# Reading a helical binder's interface on a flatworm SCP domain

The target was an SCP domain-containing protein from Platyhelminthes, the flatworms. The binder was a 63-residue minibinder.

Target sequence: MPDLIWDINLAAKAQAWANRCPNGHDPDEARLTPPYKWVGQNWAVDADVAKAVRGWFDEYKNYDYQSNYCRAGMCGHYTQMVWATTTHLGCGVAACKYRGFDVANLVCNYGPGGNYEGKRPY

Starting design: VDEGLSPAQRRHNMRRREAEHLKYLELLLRRLAAGGSPFLKRQERNVRRAARRTRAKIAAMEQ

This is the structural model for those sequences.
């Protein structure tokens, strides 16, 4: 499977959003990045950014490929991470405060975006 | 999940997933190398440690 290629334009928008210390995704329109018609996004907050990435990865445990069904919580971070038609990504990390604690705000943008309703990631 | 797969198939799938996880950790290191704050430097160290552990896990699966 081909490796995702770093895209500096996806990364710049991801970093800009992370710098806002948001509590979720930006609007779909705000992250549009030529040449991609659609840009997917994974977002997380954690005191340890490596744990955030592990958390995205560990969603595979809840994902059932045969039924394309997520048994618990969410699986959308994992499915975007492995989406077969996604070719590029760019991520941003910002130091933010949550209730007085230092946390990492992690945003990764994906081009072309995945997670189309009803479609399997691979 | 890997239910219904043989032990060998489960090991293969786990190794492939860990390899994908490692690629993300390595890409994050590229982003964090520009970080200057003590907090971001700690994040860089955390990611380096996670990457080393992931490489060791993959190596153990390959025998």
């Amino acid at each position: 499977m081909p490796d995702l290629i770093w895209d500096i334009n996806l990364a710049a928008k991801a970093q800009a959003w992370a710098n806002r210390c948001p509590n979720g995704h930006d609007p779909d329109e705000a992250r549009l990045t030529p040449p991609y018609k659609w840009v997917g996004q994974n977002w997380a907050v954690d005191a340890d950014v490596a744990k955030a990435v592990r958390g995205w990865f560990d969603e595979y445990k809840n994902y059932d490929y045969q039924s394309n069904y997520c048994r618990a919580g969410m699986c959308g971070h994992y499915t975007q991470m492995v989406w077969a038609t996604t070719t590029h990504l760019g991520c941003g990390v910002a130091a933010c405060k949550y209730r007085g604690f230092d946390v990492a705000n992690l945003v990764c943008n994906y081009g072309p975006g995945g997670n189309y309703e009803g479609k399997r990631p691979y | 999940v890997d239910e219904g797969l043989s032990p060998a198939q489960r090991r293969h799938n786990m190794r492939r997933r860990e390899a994908e996880h490692l690629k993300y950790l390595e890409l994050l290191l590229r982003r964090l190398a520009a970080g200057g704050s003590p907090f971001l430097k700690r994040q860089e160290r955390n990611v380096r440690r996670a990457a080393r552990r992931t490489r060791a896990k993959i190596a153990a699966m390959e025998q």

The starting design placed two helices on the target. Helix 1 crossed the target's N-terminal loop (Asp3, Leu4, Trp6) and the helical residues Arg54, Phe57 and Tyr60. Helix 2 set Phe39 against the strand residues Ala95 and Val103, while Gln43 hydrogen-bonded to the backbone of the target's Ala47 and Val49.

Every structure and every effect on binding described here is a model's plausible estimate, not a measurement. Each design was compared with the baseline, the best design so far, and its substitutions were carried forward only if it was predicted to bind better.

## Val1 to Phe, Phe39 to Met

Binder Val1 only grazed Tyr60, Lys61, Tyr63 and Arg71 of the target. Phe39 lay against Ala95, Asp102, Val103 and Ala104. The pair was predicted to diminish binding, so the starting design remained the baseline. Phe1 settled on Tyr60 and Lys61, but Met39 kept only Ala95 and Val103, and Arg31 lost its hydrogen bond to the backbone of Cys91. Losing the flat aromatic ring at 39 may have contributed.

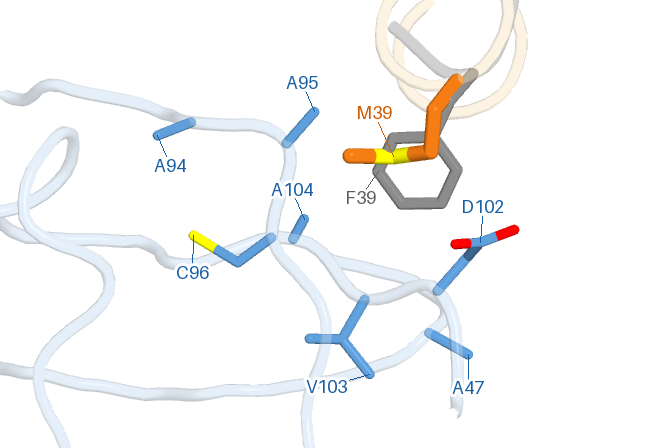
Phe39 to Met, with the old side chain in gray, the new one in orange and target residues including Ala95, Val103 and Ala104 in blue. Only one of the repeated predictions is pictured each time, with dashes for its possible hydrogen bonds; the discussion ignores those that don't recur across predictions.

## Arg17 to Glu, Phe39 to Arg, Gln43 to Phe

Arg17 covered the target's Phe57 and Tyr60, Phe39 sat on the strand patch around Ala95, and Gln43 held the backbone of Ala47 and Val49. A large predicted loss followed, and the baseline stood. Phe43 gained broad contact, including Val49, Ala95 and Val103, but gave up the hydrogen bonds. Arg39 kept only Ala95, and Glu17 only Phe57. A charged side chain on the mostly nonpolar patch under position 39 probably fitted poorly, though the three effects cannot be separated.

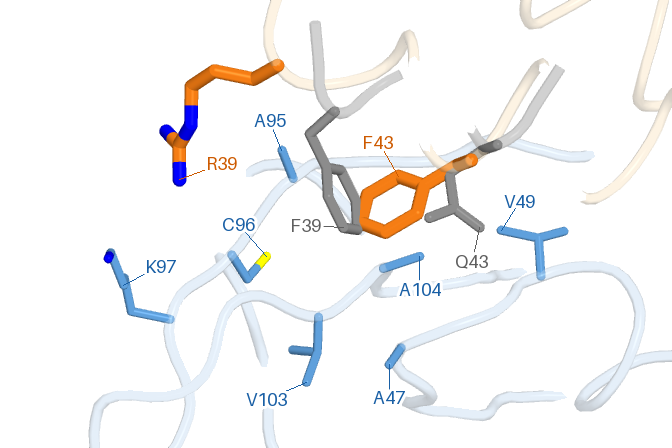
Gln43 to Phe and Phe39 to Arg, beside target residues Ala47, Val49, Ala95, Val103 and Ala104.

## Arg31 to Phe, Phe39 to Lys, Gln43 to Arg

In the baseline, Arg31 hydrogen-bonded to the backbone of the target's Cys91; Phe39 and Gln43 sat as before. This design, too, was predicted to bind less well, and nothing was carried forward. Phe31 lay on Trp6, Cys91 and Gly92, and Arg43 bonded to the backbone of Ala47 and Val103. Lys39, however, merely brushed Ala95, and Leu27 lost Trp6 and Leu89. Again, a charge in place of the ring at 39 is a plausible part of the cost.

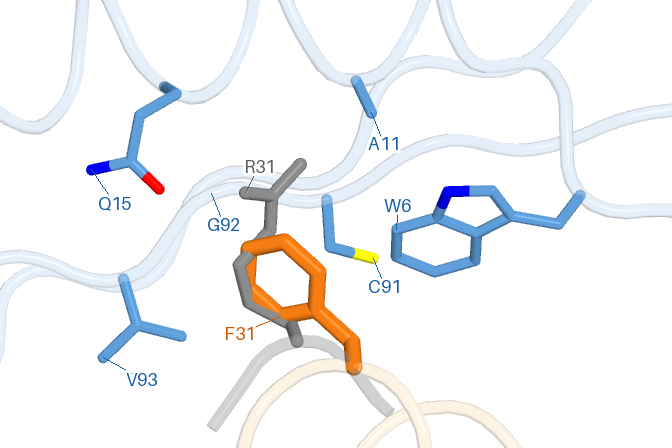
Arg31 to Phe, beside target residues Trp6, Gln15, Cys91, Gly92 and Val93.

## Lys23 to Ala, Gln43 to His

Lys23 formed a salt bridge with Asp3 in the target's N-terminal loop, and Gln43 bonded to the backbone of Ala47 and Val49. Together the substitutions brought a large predicted loss, leaving the baseline unchanged. Ala23 had no steady contact. His43 kept the bond to Val49 but not the one to Ala47, while touching Asp48 and Ala104. The missing salt bridge is a likely contributor, since alanine carries no charge to offer Asp3.

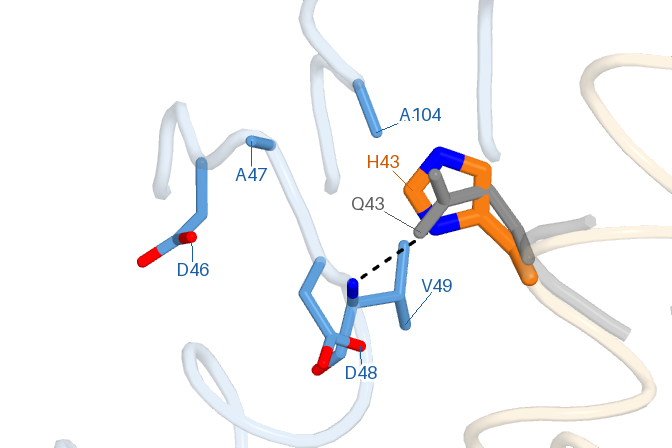
Gln43 to His, beside target residues Ala47, Asp48, Val49 and Ala104.

## Arg16 to Asp, Leu25 to Ser, Arg30 to Phe

Arg30 rested on the target's Trp6. Arg16 and Leu25 made only slight contact, with Met1 and Val53 respectively. The triple substitution was predicted to diminish binding, and the baseline held. None of the new side chains had a steady target contact, although Tyr24 gained Val53. The lost packing on Trp6 may matter most, but the design does not isolate it.

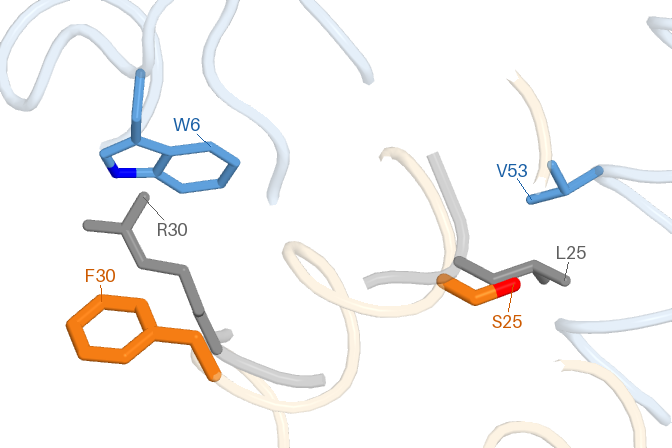
Arg30 to Phe and Leu25 to Ser, beside target residues Trp6 and Val53.

## Leu25 to Ile, Arg31 to Phe

Leu25 grazed Val53, and Arg31 held the backbone of Cys91. Predicted binding was essentially unchanged, so the baseline was kept. Ile25 made firmer contact with Val53, and Phe31 covered Trp6 and Cys91. Against that, Lys23 lost packing on Asp3 and Leu32 lost Val93. Nonpolar contact seems to have roughly paid for the missing polar bond.

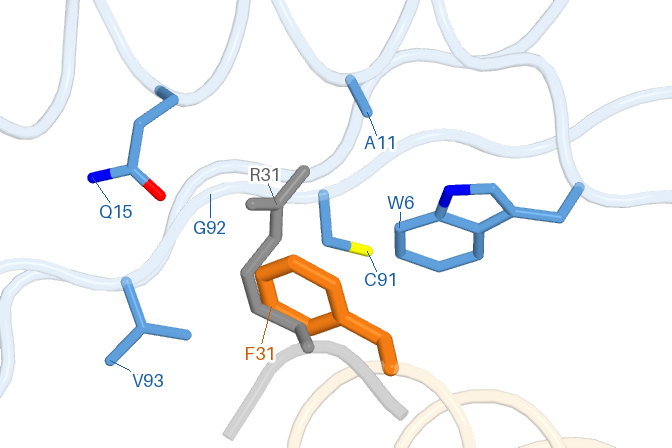
Arg31 to Phe, beside target residues Trp6, Gln15, Cys91, Gly92 and Val93.

## Leu27 to Met, Phe39 to Tyr

Leu27 packed against the target's Trp6 and Leu89, and Phe39 against its strand patch. The outcome was predicted to be level with the baseline, which therefore stayed in place. Met27 kept Trp6 but lost Leu89. Tyr39 remained on Ala95, Asp102 and Val103 and added hydrogen bonds to the backbone of Ala47 and Ala104. Tyrosine keeps the aromatic ring, which may explain why it was tolerated here.

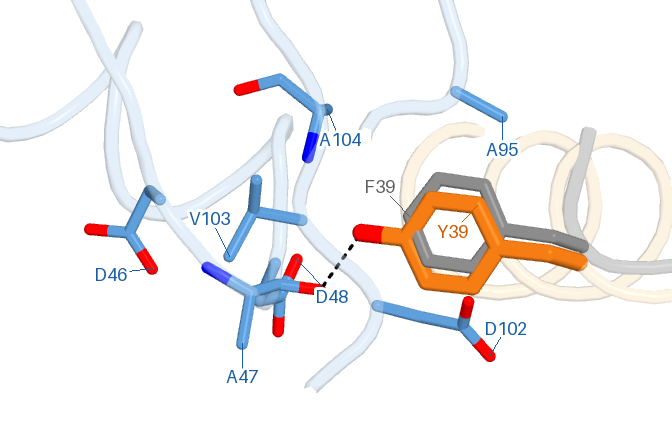
Phe39 to Tyr, beside target residues Ala47, Ala95, Asp102, Val103 and Ala104.

## Arg17 to Glu, Tyr24 to Asn

Arg17 lay on Phe57 and Tyr60. Tyr24 reached Leu4, Met81, Leu89 and Tyr110 of the target, with a hydrogen bond to Tyr110. The pair was a predicted loss, and neither substitution was retained. Glu17 kept its packing and gained a hydrogen bond to Tyr78, whereas Asn24 kept only Met81. Asparagine is smaller than tyrosine and lacks its ring, a likely reason for the thinner contact.

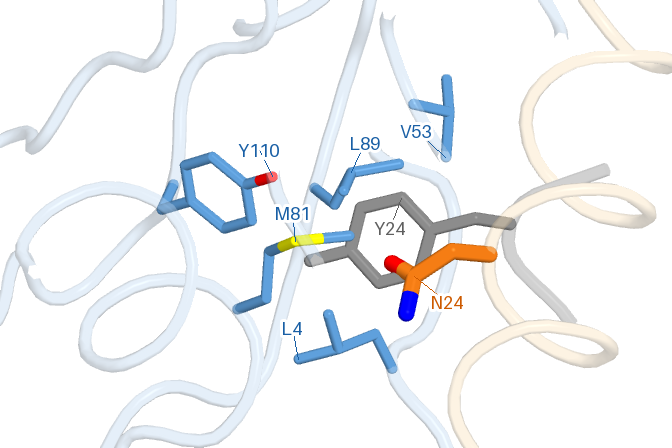
Tyr24 to Asn, beside target residues Leu4, Val53, Met81, Leu89 and Tyr110.

## His21 to Ile, Lys41 to Gln

His21 packed on the target's Arg54 and Phe57 and hydrogen-bonded to Arg54; Lys41 had no steady contact. The prediction showed no meaningful change, and the baseline was not replaced. Ile21 lost the hydrogen bond but stayed on both residues, and Gln41 remained without contact. Retained packing may have offset the lost bond.

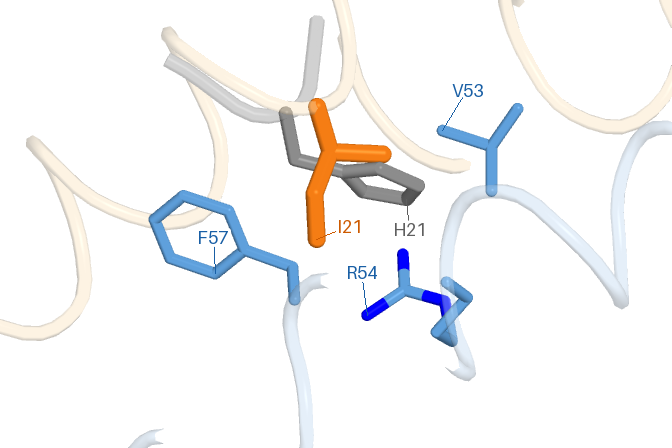
His21 to Ile, beside target residues Val53, Arg54 and Phe57.

## Arg31 to Trp, Leu40 to Trp

Arg31 bonded to the backbone of Cys91, and Leu40 sat against Ala95. This design was predicted to boost binding and became the new baseline, carrying Trp31 and Trp40. Trp31 spread over Trp6, Cys91, Gly92, Val93 and Leu106, while Trp40 moved to Val93. Large aromatic side chains probably suit this largely nonpolar strand surface, but the share due to each tryptophan is unknown.

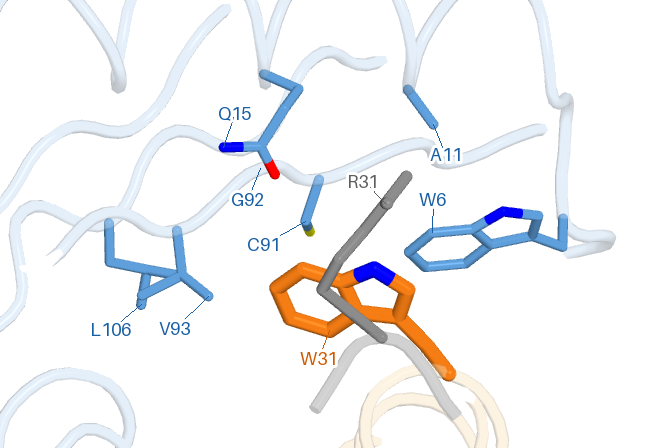
Arg31 to Trp, beside target residues Trp6, Cys91, Gly92, Val93 and Leu106.

## Arg17 to Ala, Lys23 to Arg, Phe39 to Tyr

In the new baseline, Arg17 still covered Phe57 and Tyr60, Lys23 paired with Asp3, and Phe39 packed on Val93, Ala94, Ala95 and Ala104. The combination gave a large predicted loss and was not carried forward. Tyr39 kept the contacts of Phe39, and Ala17 still touched Phe57 and Tyr60. Arg23 only brushed Met1 and Asp3, so the lost salt bridge may be part of the cost; the contacts do not fully explain its size.

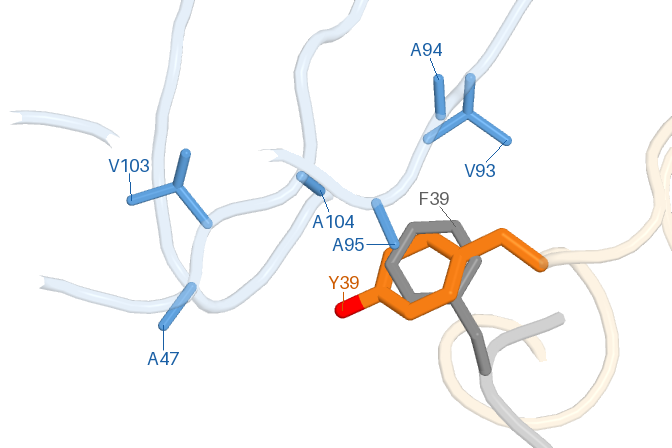
Phe39 to Tyr, beside target residues Ala47, Val93, Ala94, Ala95 and Ala104.

## Arg16 to Ala, Leu32 to Ala

Arg16 had no steady contact, and Leu32 grazed the target's Val93. Binding was predicted to diminish, and the baseline with Trp31 and Trp40 stood. Ala16 barely reached Met1, Ala32 touched nothing steadily, and neighboring Leu27 lost Leu4 and Leu89. Reduced nonpolar bulk at 32 is one possible reason.

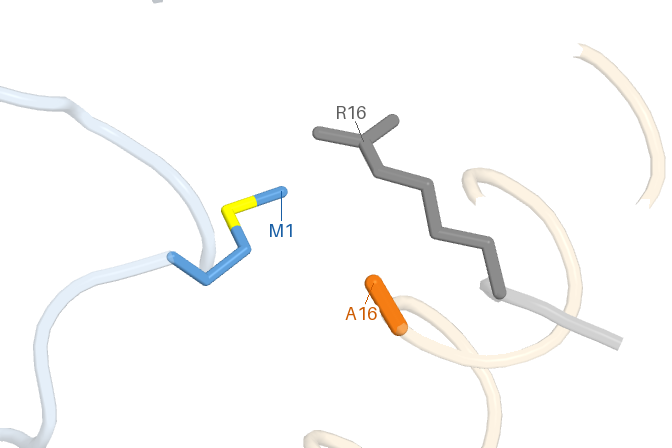
Arg16 to Ala, beside target residue Met1.

## Met14 to Asn, Tyr24 to His

Met14 had no steady contact, while Tyr24 touched Leu4, Met81, Leu89 and Tyr110 and hydrogen-bonded to Tyr110. The pair was a predicted gain, so Asn14 and His24 joined the baseline. His24 gave up Leu4 and Leu89 but kept Met81 and the bond to Tyr110; Asn14 grazed Tyr60. Elsewhere, Val1 formed backbone-to-backbone hydrogen bonds with Tyr60 and Tyr63. These may have helped, but the contacts do not show which substitution mattered.

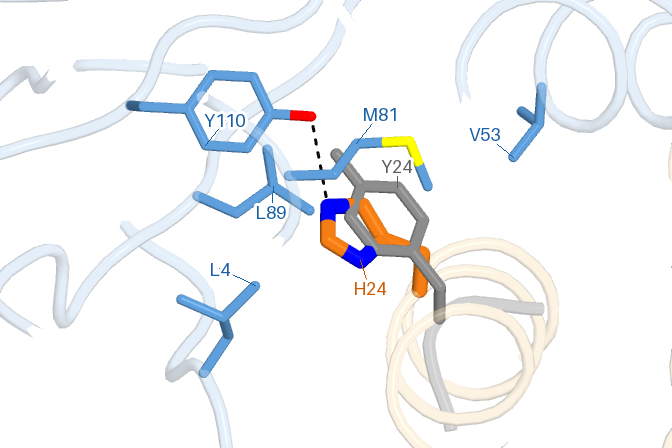
Tyr24 to His, beside target residues Leu4, Val53, Met81, Leu89 and Tyr110.

## His21 to Ile, Arg49 to Glu

His21 now packed on Phe57 without its bond to Arg54, and Arg49 brushed the target's Asp48. A large predicted loss kept both substitutions out of the baseline. Ile21 covered Arg54 and Phe57, but Glu49 made no steady contact. Placing a negative charge near Asp48 was probably unfavorable, though this was not tested alone.

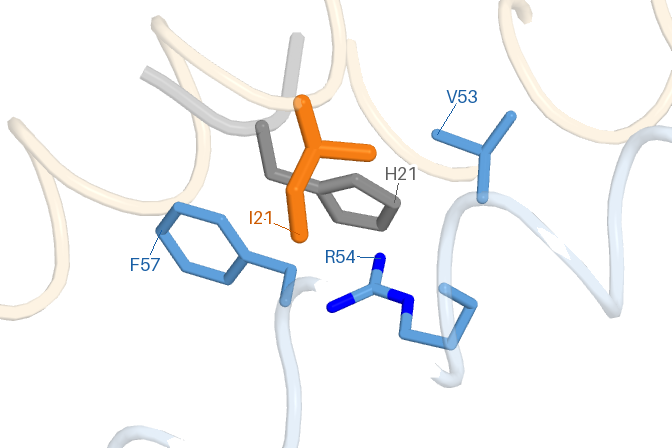
His21 to Ile, beside target residues Val53, Arg54 and Phe57.

## Glu18 to Tyr, Arg52 to Glu, Ile58 to Val

Glu18 formed a salt bridge with the target's Arg54 and packed on Phe57. Arg52 and Ile58 had no steady contact. The design was predicted to boost binding, and Tyr18, Glu52 and Val58 entered the baseline. Tyr18 kept Phe57 but lost the salt bridge; positions 52 and 58 remained without contact. Val1 shifted its backbone hydrogen bond to Tyr65, and Arg16 gained Met1. An aromatic ring beside Phe57 is a reasonable fit, but the contacts do not settle the cause.

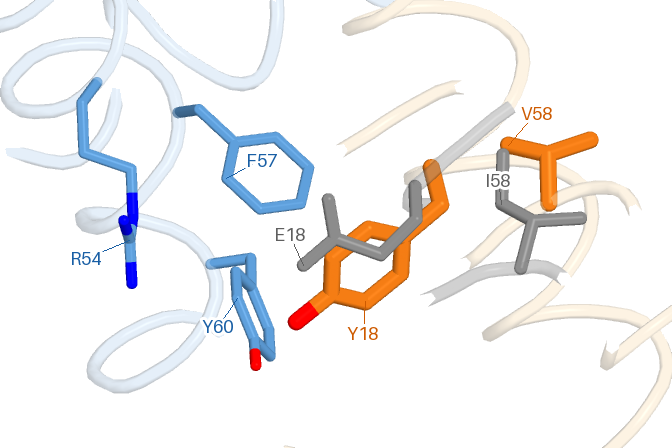
Glu18 to Tyr and Ile58 to Val, beside target residues Arg54, Phe57 and Tyr60.

## Arg16 to Ser, His21 to Ile

By now Arg16 packed on the target's Met1 and Tyr122 and hydrogen-bonded to the backbone of Val82, while His21 lay on Arg54 and Phe57. The predicted loss was large, and the baseline was unchanged. Ile21 added Val53 and Met81, yet Ser16 only skimmed Met1, and Val1 lost Tyr60 and Tyr65. Serine is probably too short to replace arginine's reach.

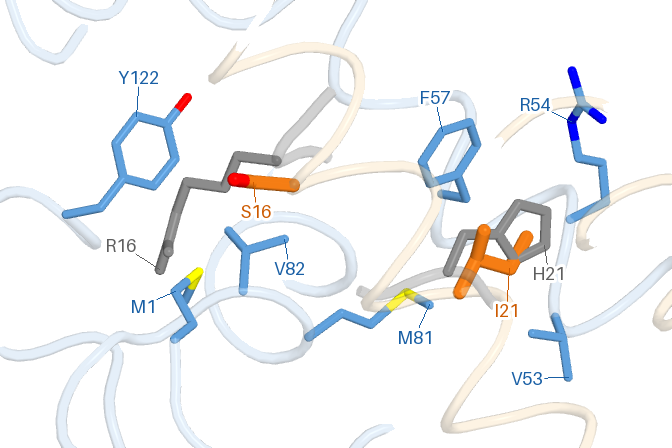
His21 to Ile and Arg16 to Ser, beside target residues Met1, Arg54, Phe57, Val82 and Tyr122.

## Leu28 to Lys, Gln43 to Met

Leu28 packed on Cys91, and Gln43 held the backbone of Ala47 and Val49. Predicted binding stayed about level, so neither change was adopted. The binder took a different pose, in which Lys28 touched Trp6, Cys91, Gly92 and Val93 and hydrogen-bonded to Gln15, while Met43 packed on Ala47, Asp48 and Val49. Because the whole pose moved, the result says little about either position alone.

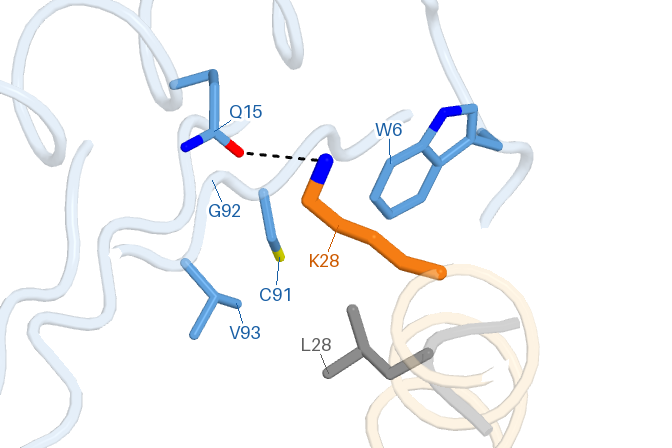
Leu28 to Lys, with the old binder laid onto the new pose, beside target residues Trp6, Gln15, Cys91, Gly92 and Val93.

## Arg17 to Asn, Asn46 to Ser

Arg17 packed on Phe57, Tyr60 and Tyr78 and hydrogen-bonded to Tyr78 and Tyr122; Asn46 sat against Asp48. The pair was predicted to diminish binding, and the baseline remained. Asn17 kept its packing and the bond to Tyr78 but lost Tyr122, while Ser46 stayed on Asp48. Asparagine's shorter side chain plausibly accounts for the lost bond.

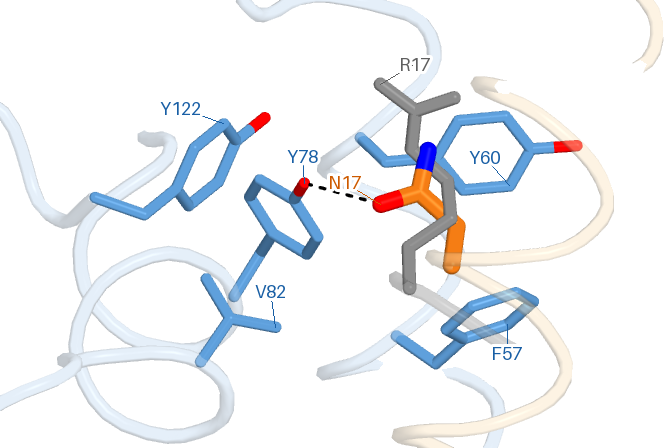
Arg17 to Asn, beside target residues Phe57, Tyr60, Tyr78, Val82 and Tyr122.

## The best design

The best design overall was the baseline carrying Asn14, Tyr18, His24, Trp31, Trp40, Glu52 and Val58. Its predicted gain over the starting design was large, and its interface was modelled with confidence.

Final design: VDEGLSPAQRRHNNRRRYAEHLKHLELLLRWLAAGGSPFWKRQERNVRRAAERTRAKVAAMEQ

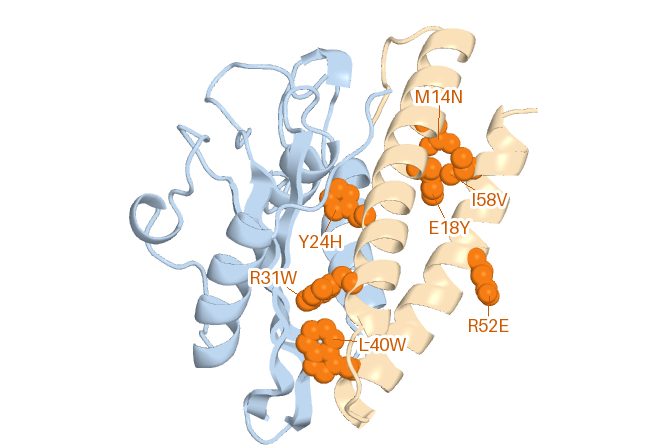
The whole final complex, with the target in pale blue, the binder in pale orange and the side chains that differ from the start as orange spheres.

## What this target wants from a binder

The predictions favor broad aromatic side chains over the target's strands. Tryptophan at binder position 31, facing Trp6, Cys91, Gly92, Val93 and Leu106, came with a gain alongside Trp40. Phenylalanine at 31 did not improve on the baseline. Position 39 favors an aromatic ring: designs with methionine, lysine or arginine there all lost, while tyrosine was level in one combination and part of a large loss in another.

Along helix 1, the predictions favor keeping Arg17 near Phe57, Tyr60 and Tyr78, since every design that replaced it lost. Arg16 is also best kept for its reach to Met1, Val82 and Tyr122, and Lys23 for its contact with the N-terminal loop. Tyrosine at 18 and histidine at 24 appeared in improved designs; asparagine at 24 did not. Isoleucine at 21 never brought a gain.

On helix 2, Gln43 suits the exposed backbone of Ala47 and Val49, and no replacement improved on it. The choices to avoid are charged side chains at 39, small or acidic ones at 16 and 17, and an acidic one at 49 near Asp48. Nearly all of this advice rests on substitutions made together, so each position remains a hypothesis to be tested alone.